Researcher: The target is a VRR-NUC domain-containing protein from Sutterella: MTPEGRMIQYLRRAVKRAGGVSRKVVFTGHRGAPDQLIMLLGHSFFAEVKAPGCKPSPIQLIEHQTLRTDGGFAVYVVDSERAIDRMLLAEGASPFSGRGAP

The starting design is a 77-residue minibinder: SSHSAGEIQIAFTRVLAEGMRRAVEEARSPEEARRIARRYAARLGDQFSPEEVEEFARQMMEIFVELWEIQEERRAQ

Backbone model:
């Protein structure tokens, strides 16, 4: 399994523990989507999973900006388990589902 | 196709978010969650081909069933 694959697996498990779903959504004939659509706590946002230290391509940056500007969605770039944990915390989730929300 | 990837994702995600809230609040079974997903995906039919809409529906059904099951598990605890 690749480092990216391990991080995607970590992300999906962490999102599930928080009560959400993370999925790679594929649109036949249309490429360039961020790796993951995350549905959590009543809202949706995107994550691009990269190998450690790697950055999005110029095409990905354009697509991320479209999602932010035209769609109003948060788009994260994550390259480590810690970055994933920080993203989920920023979106109101805990790595453990015991953060006290009703 | 005349749509960029970003435009497709925005349209899909907006419909998905609305339908997701409906499925979590109202579905009483996985079949009902699938039915809600199909209904919401069909709303994209004015913007996308029948083949694209069917693919969207298939993906939404999988997502809504999984999310419904997660919410059912959390209610049981």
């Amino acid at each position: 399994m690749t480092p990216e694959g391990r991080m995607i697996q970590y992300l999906r498990r962490a999102v599930k523990r928080a009560g959400g779903v993370s999925r790679k959504v594929v649109f036949t004939g249309h490429r360039g989507a961020p790796d993951q659509l995350i549905m959590l706590l009543g809202h949706s946002f995107f994550a691009e999973v990269k190998a450690p230290g790697c950055k999005p391509s110029p095409i990905q940056l354009i697509e991320h900006q479209t999602l932010r500007t035209d769609g109003g969605f948060a788009v994260y770039v994550v390259d480590s388990e810690r970055a994933i944990d920080r993203m989920l915390l920023a979106e109101g989730a805990s790595p453990f589902s015991g953060r006290g929300a009703p | 196709s005349s749509h960029s990837a970003g435009e497709i994702q925005i349209a899909f995600t907006r419909v998905l978010a609305e339908g997701m809230r409906r499925a979590v609040e109202e579905a009483r079974s996985p079949e009902e969650a699938r039915r809600i997903a199909r209904r919401y995906a069909a709303r994209l039919g004015d913007q996308f081909s029948p083949e694209e809409v069917e693919e969207f529906a298939r993906q939404m059904m999988e997502i809504f069933v999984e999310l419904w099951e997660i919410q059912e598990e959390r209610r049981a605890q």

Where do they meet?

Modeller: Binder helix 1 lies across a hydrophobic patch that includes target V25, F27, L37, M39, F46, L67 and F73. Helix 3 runs from target F27 past R23 to the loop at G19. All structures and binding changes here are computed predictions, not observations. Each step changes the parent, the best binder so far, and only a variant that ranks higher replaces it.

Researcher: What about G6N, E62H, I70M and R74I?

Modeller: G6 grazes target T66 and L67, E62 forms a salt bridge with target R23, I70 rests on target K16 and G19, and R74 hydrogen-bonds to the target's R17 backbone. Predicted affinity falls sharply. No reliable pose emerges, so the cause cannot be traced.

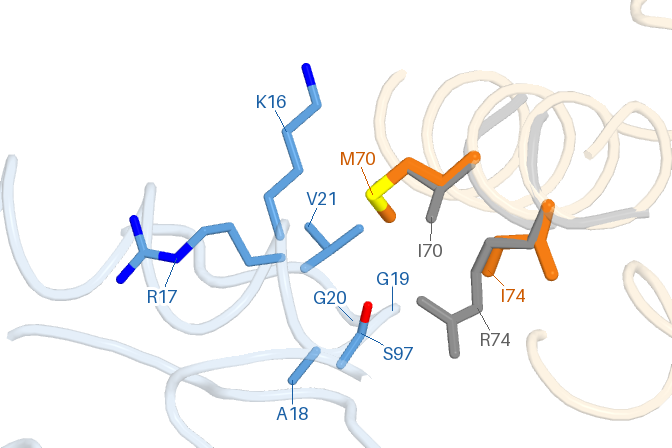
I70M and R74I overlaid on the parent's pose near target K16, R17 and G19, with old side chains gray, new ones orange and target residues blue. These views use one predicted model apiece and draw its polar contacts as dashes; the discussion ignores those that don't recur across predictions.

Researcher: And Q9K, A42S, Q71W and R74L?

Modeller: Q9 touches target F27 and L67, while Q71 and R74 bond to the target backbone at G19 and R17. A42, in helix 2, has no lasting contact. The variant is predicted to bind much worse, and its placement is uncertain. Putting lysine's charge in a hydrophobic patch may contribute.

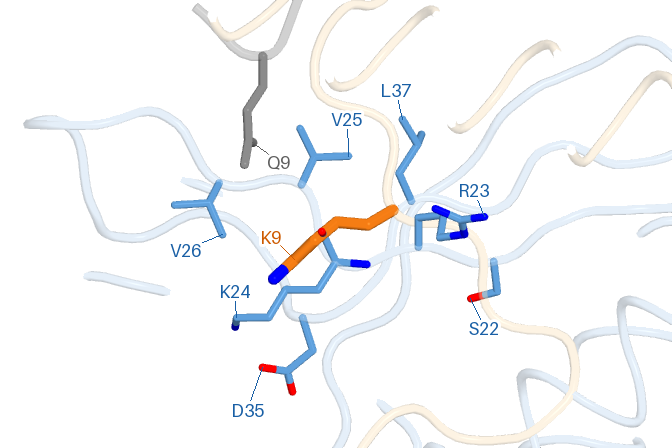
Q9K overlaid on the parent's pose, with target V25, D35 and L37.

Researcher: How do Q9V, E52T, E62W and E66M fare?

Modeller: Q9 sits on the patch, E52 has no steady partner, and E62 and E66 both pair with target R23. The set comes out far behind in the prediction, without a dependable pose. Removing both acids beside that arginine is one possible cost.

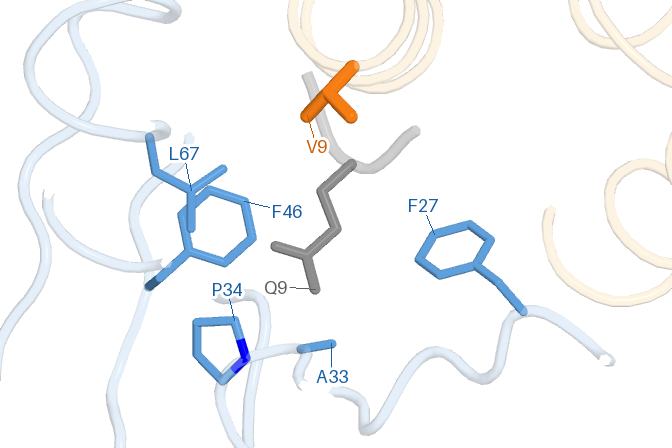
Q9V overlaid on the parent's pose near target F27, F46 and L67.

Researcher: What happens with E52L and R58E?

Modeller: Neither original residue, both in helix 3, contacts the target steadily. The pair is predicted to bind better and becomes the parent. L52 now lies against target F27, and binder E55 gains hydrogen bonds to target T28, although binder Q9 leaves F27. E58 stays free. Leucine covering the aromatic ring is a plausible reason, but this step does not separate the changes.

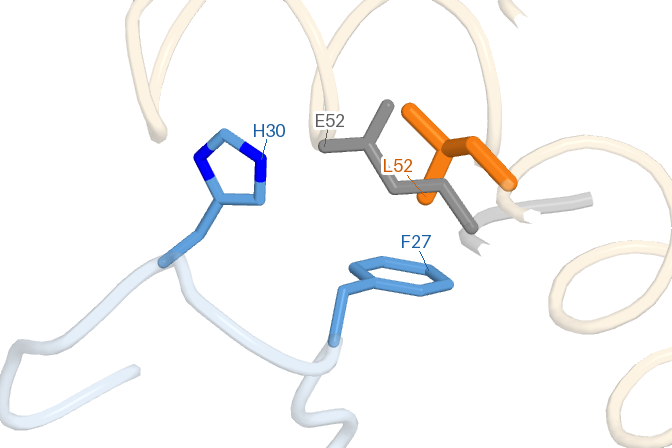
E52L beside target F27 and H30.

Researcher: And L52H alone?

Modeller: L52 leans on target F27. With histidine, predicted affinity falls. H52 bonds to the target's T28 backbone but gives up the ring, suggesting that nonpolar packing is worth more here than that bond.

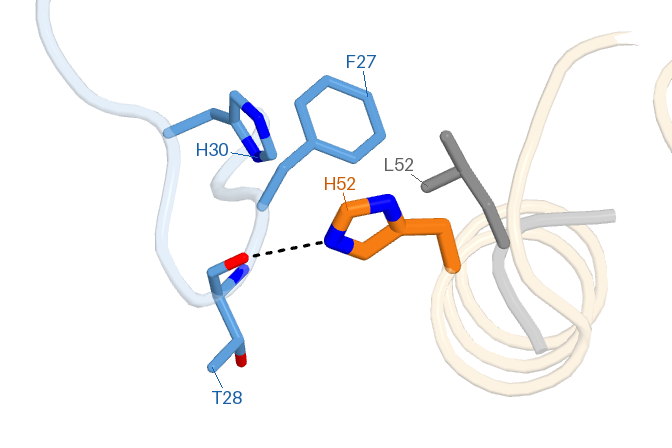
L52H with target F27, T28 and H30.

Researcher: What of F12W, L16M, M20D and E55T?

Modeller: F12 covers target V25 and F27, L16 and M20 meet target M39, and E55 bonds to target T28. This is predicted to be very damaging. W12 and M16 keep their partners, but D20 barely reaches M39 and T55 loses the bonds. Binder F56 and I63 also lose packing. An acid beside methionine and the missing bonds may both hurt.

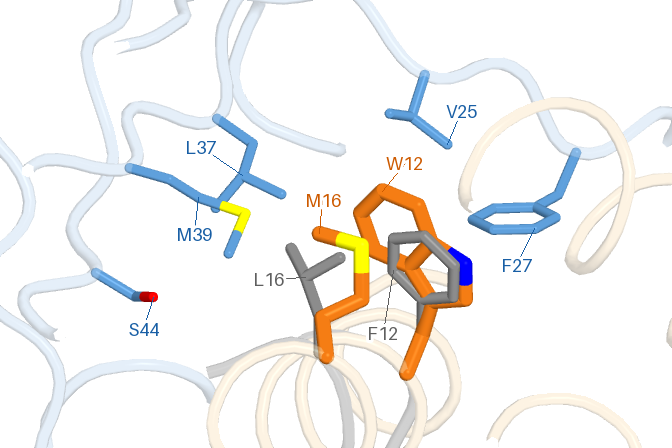
F12W and L16M against target V25, F27, L37 and M39.

Researcher: How about T13R, F56I, E62R and I70V?

Modeller: T13 nestles against target F46 and F73. F56, E62 and I70 meet target F27, R23 and K16, respectively. Predicted affinity drops steeply, and no pose is trustworthy. Arginine could crowd the aromatic rings from position 13 or repel target R23 from position 62.

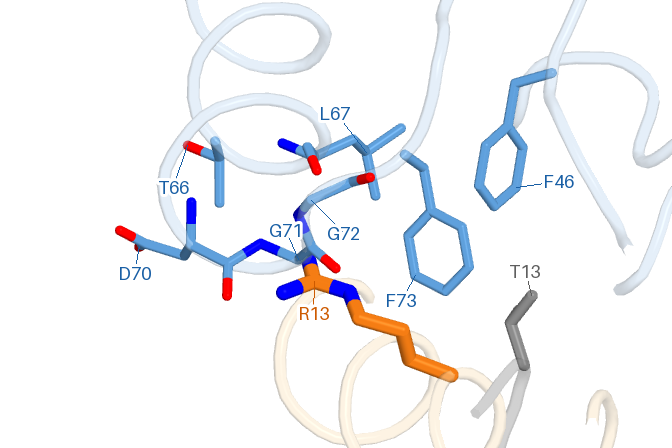
T13R overlaid on the parent's pose near target F46 and F73.

Researcher: What does E62Y do by itself?

Modeller: It replaces a glutamate paired with target R23, and the variant is predicted to bind far worse. There is no reliable structure to inspect, but the loss belongs to this position. A flexible acid probably suits the arginine better than a bulky neutral ring does.

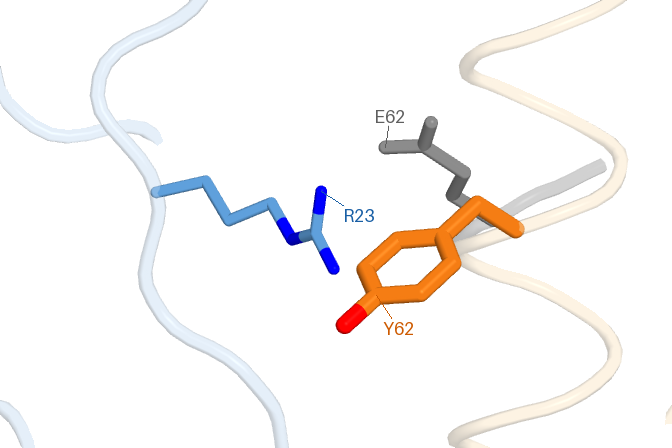
E62Y overlaid on the parent's pose beside target R23.

Researcher: And R21K with E55D?

Modeller: R21 touches target G42, and E55 bonds to the backbone and side chain of target T28. The pair comes out behind in the prediction. K21 only brushes G42, and D55 merely grazes target V26. Both charges are preserved, so shorter reach is the likely problem.

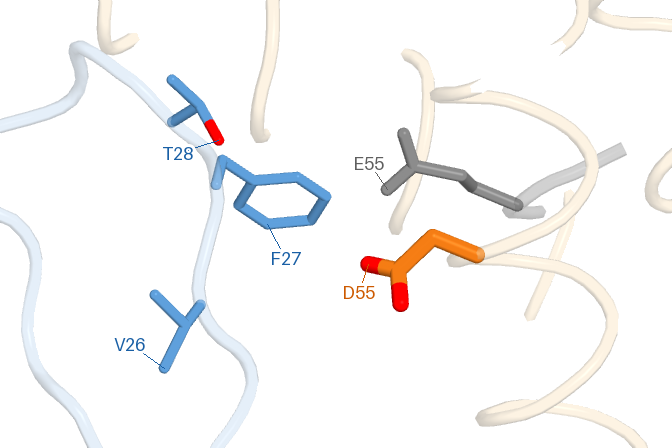
E55D near target V26, F27 and T28.

Researcher: What follows from Q9A, E66P, I70T and R74Q?

Modeller: In this parent, Q9 contacts target F46 and L67, E66 meets target V21 and R23, and I70 and R74 lie against target G19. Predicted affinity falls a long way, with no settled pose. Proline may disrupt helix 3, though its effect is not isolated.

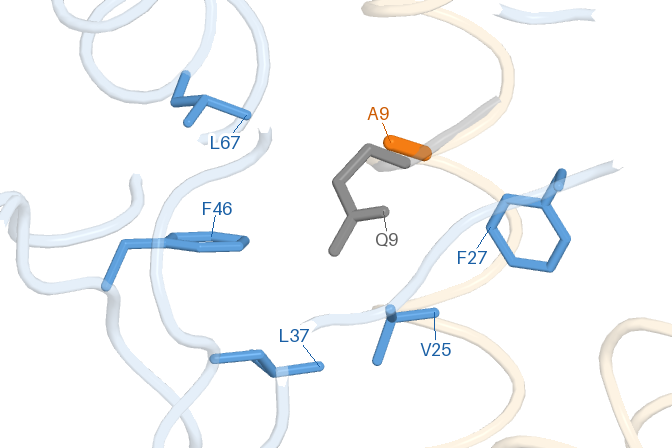
Q9A overlaid on the parent's pose among target F27, F46 and L67.

Researcher: And from R14P, R21P, E62R and R74W?

Modeller: R14 and R74 bond to the target backbone at D70 and R17, while R21 and E62 meet target G42 and R23. The combination is predicted to be severely damaging and cannot be placed reliably. Prolines in helix 1 and a reversed charge facing R23 are plausible causes.

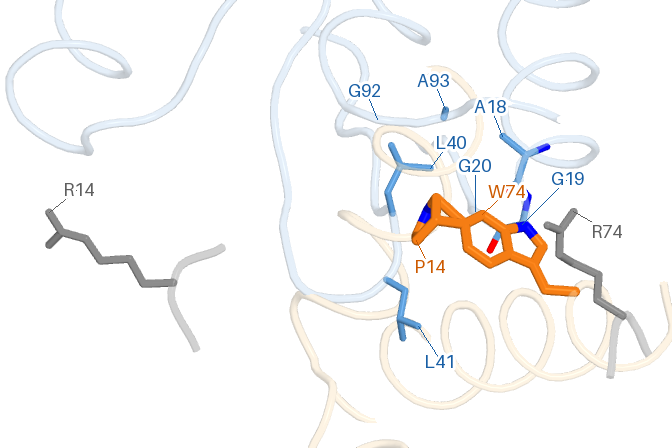
R74W and R14P overlaid on the parent's pose, with target A18, G19 and L41.

Researcher: What about the binder's L67Y?

Modeller: That helix 3 leucine sits against target G20 and V21. Predicted affinity rises, making this the parent. Tyrosine keeps both contacts and extends to target M39, which may explain the gain. Elsewhere, binder S4 and A5 engage target E63, while binder M20 leaves target G42.

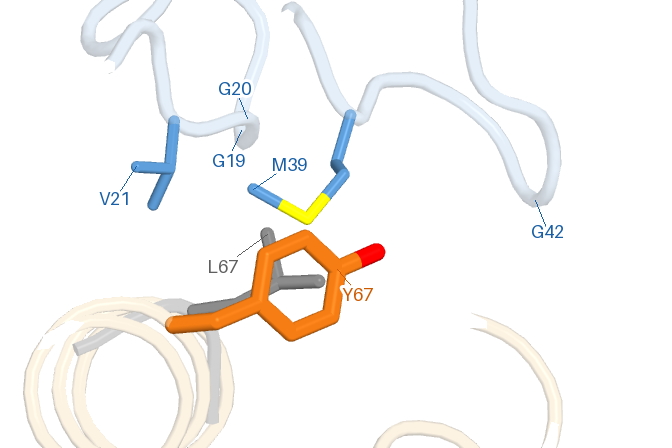
L67Y against target G20, V21 and M39.

Researcher: How do I8T and A17L compare?

Modeller: I8 lies on target F27 and H30, and A17 scarcely reaches target S44. The variant comes out well behind in the prediction. L17 meets target L37, S44 and F73, but T8 loses F27, and binder S4, F12 and R14 each lose an interaction. Threonine may cover the ring poorly, or leucine may displace helix 1.

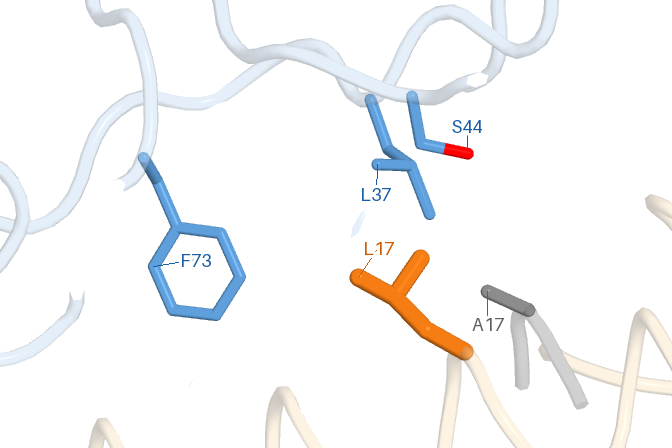
A17L among target L37, S44 and F73.

Researcher: And A5E, I10L, E66N and R74M?

Modeller: A5 touches target H30, A33 and E63, and I10 fits among target T66, L67, D70, G71 and F73. E66 and R74 engage target R23 and R17. The set is predicted to bind much worse, leaving the pose unresolved. Repulsion between the new glutamate and target E63 is one candidate.

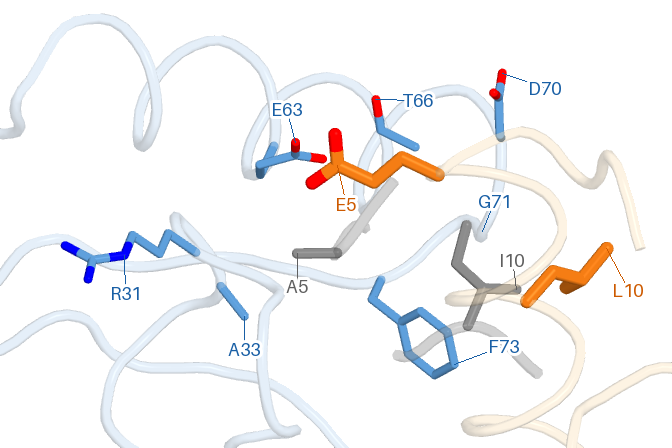
I10L and A5E overlaid on the parent's pose near target E63, T66 and F73.

Researcher: What about Q9V, I10Y, L52N and E66V?

Modeller: Q9 and I10 share target L67, L52 covers target F27, and E66 pairs with target R23. Predicted affinity plunges, and no convincing pose remains. Tyrosine may be too large for isoleucine's niche, and asparagine too polar for F27.

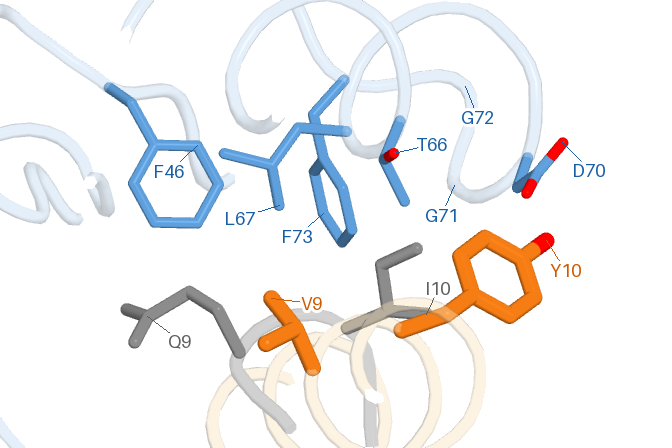
Q9V and I10Y overlaid on the parent's pose near target F46, L67 and F73.

Researcher: And I70S alone?

Modeller: I70 rests against target K16 and G19. The change is predicted to be damaging. Serine only skims target G19 and V21, and binder R74 loses its backbone bond to target R17. Isoleucine's bulk probably steadies this end of helix 3.

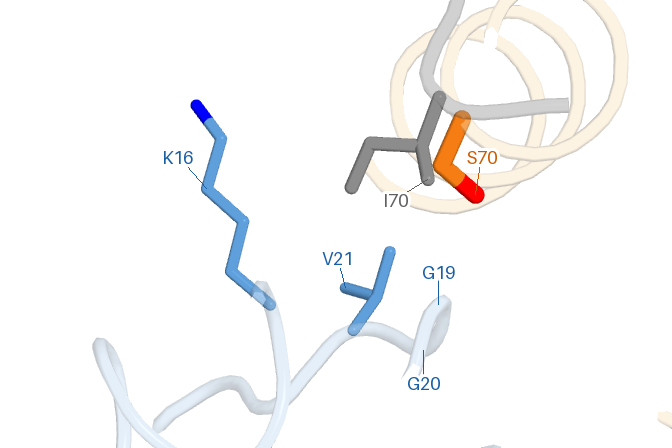
I70S near target K16, G19 and V21.

Researcher: What do A5S and Q9L do?

Modeller: A5 contacts target H30, A33 and E63, and Q9 contacts target F46 and L67. The pair is predicted to be tolerated, ranking about level, so the parent stays. S5 bonds to the target's R31 backbone but loses H30 and A33, while L9 adds target V25, F27 and A33. The contacts do not explain the tie.

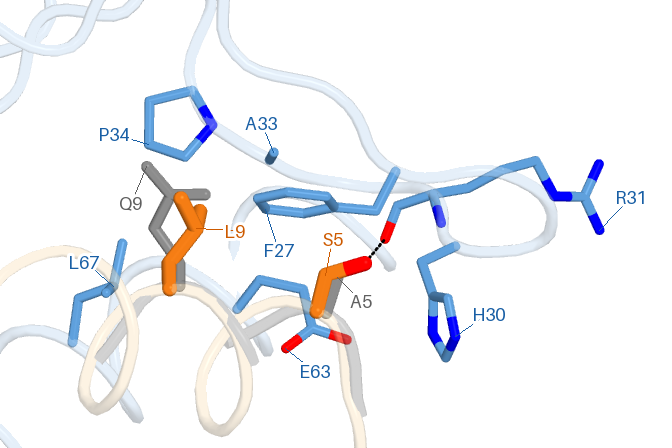
Q9L and A5S with target F27, R31, A33 and E63.

Researcher: And Q9L with L16A, F56M and Y67A?

Modeller: Q9 meets target F46 and L67, L16 and F56 meet target M39 and F27, and Y67 spans target G20, V21 and M39. This comes out ahead in the prediction and becomes the parent. L9 contacts target V25, F27, A33 and F46. A16 and M56 keep their partners, while A67 just brushes V21. Binder R14 loses its bond to target D70, and binder E62 and E66 lose their salt bridges to target R23, though E62 still lies against it. Smaller side chains may let leucine settle into the patch, but no single change can take the credit.

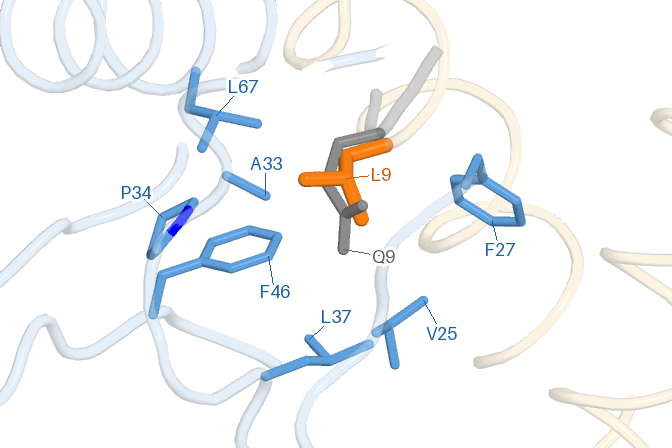
Q9L among target V25, F27, A33 and F46.

Researcher: Which design ranks highest overall?

Modeller: That one, which is predicted to bind far better than the start. Relative to the start it carries Q9L, L16A, E52L, F56M, R58E and L67A: SSHSAGEILIAFTRVAAEGMRRAVEEARSPEEARRIARRYAARLGDQFSPELVEEMAEQMMEIFVEAWEIQEERRAQ

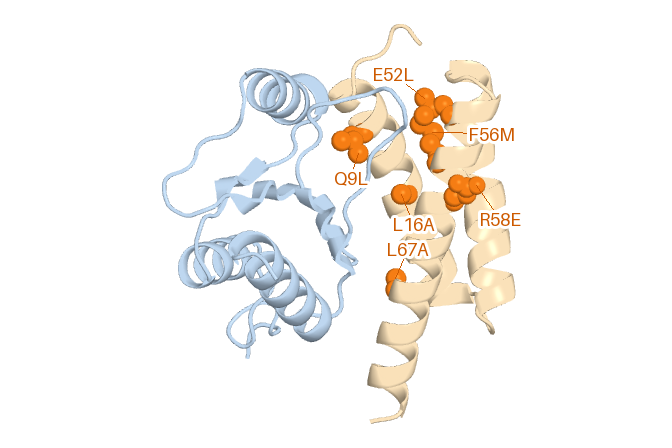
The final complex, with the target pale blue, the binder pale orange and side chains that differ from the start as orange spheres.

Researcher: So what does this target want from a binder?

Modeller: The predictions favor nonpolar cover over target F27, F46 and F73, supplied by binder I8, L9, I10, F12, L52 and M56 alongside the small T13. Around that patch, they favor glutamate at binder 55, long enough to reach target T28, and at binder 62, beside target R23, although the salt bridge itself appears dispensable. Near target G19, they favor a substantial hydrophobic residue at binder 70, with binder Q71 and R74 bonding to the target backbone. Size at binder 67 depends on context, since tyrosine helps alone but alanine appears in the best combination.

Single changes argue against histidine at binder 52, tyrosine at 62 and serine at 70. Less certainly, because those changes come in groups, the predictions disfavor prolines within the helices and new charges against the hydrophobic patch.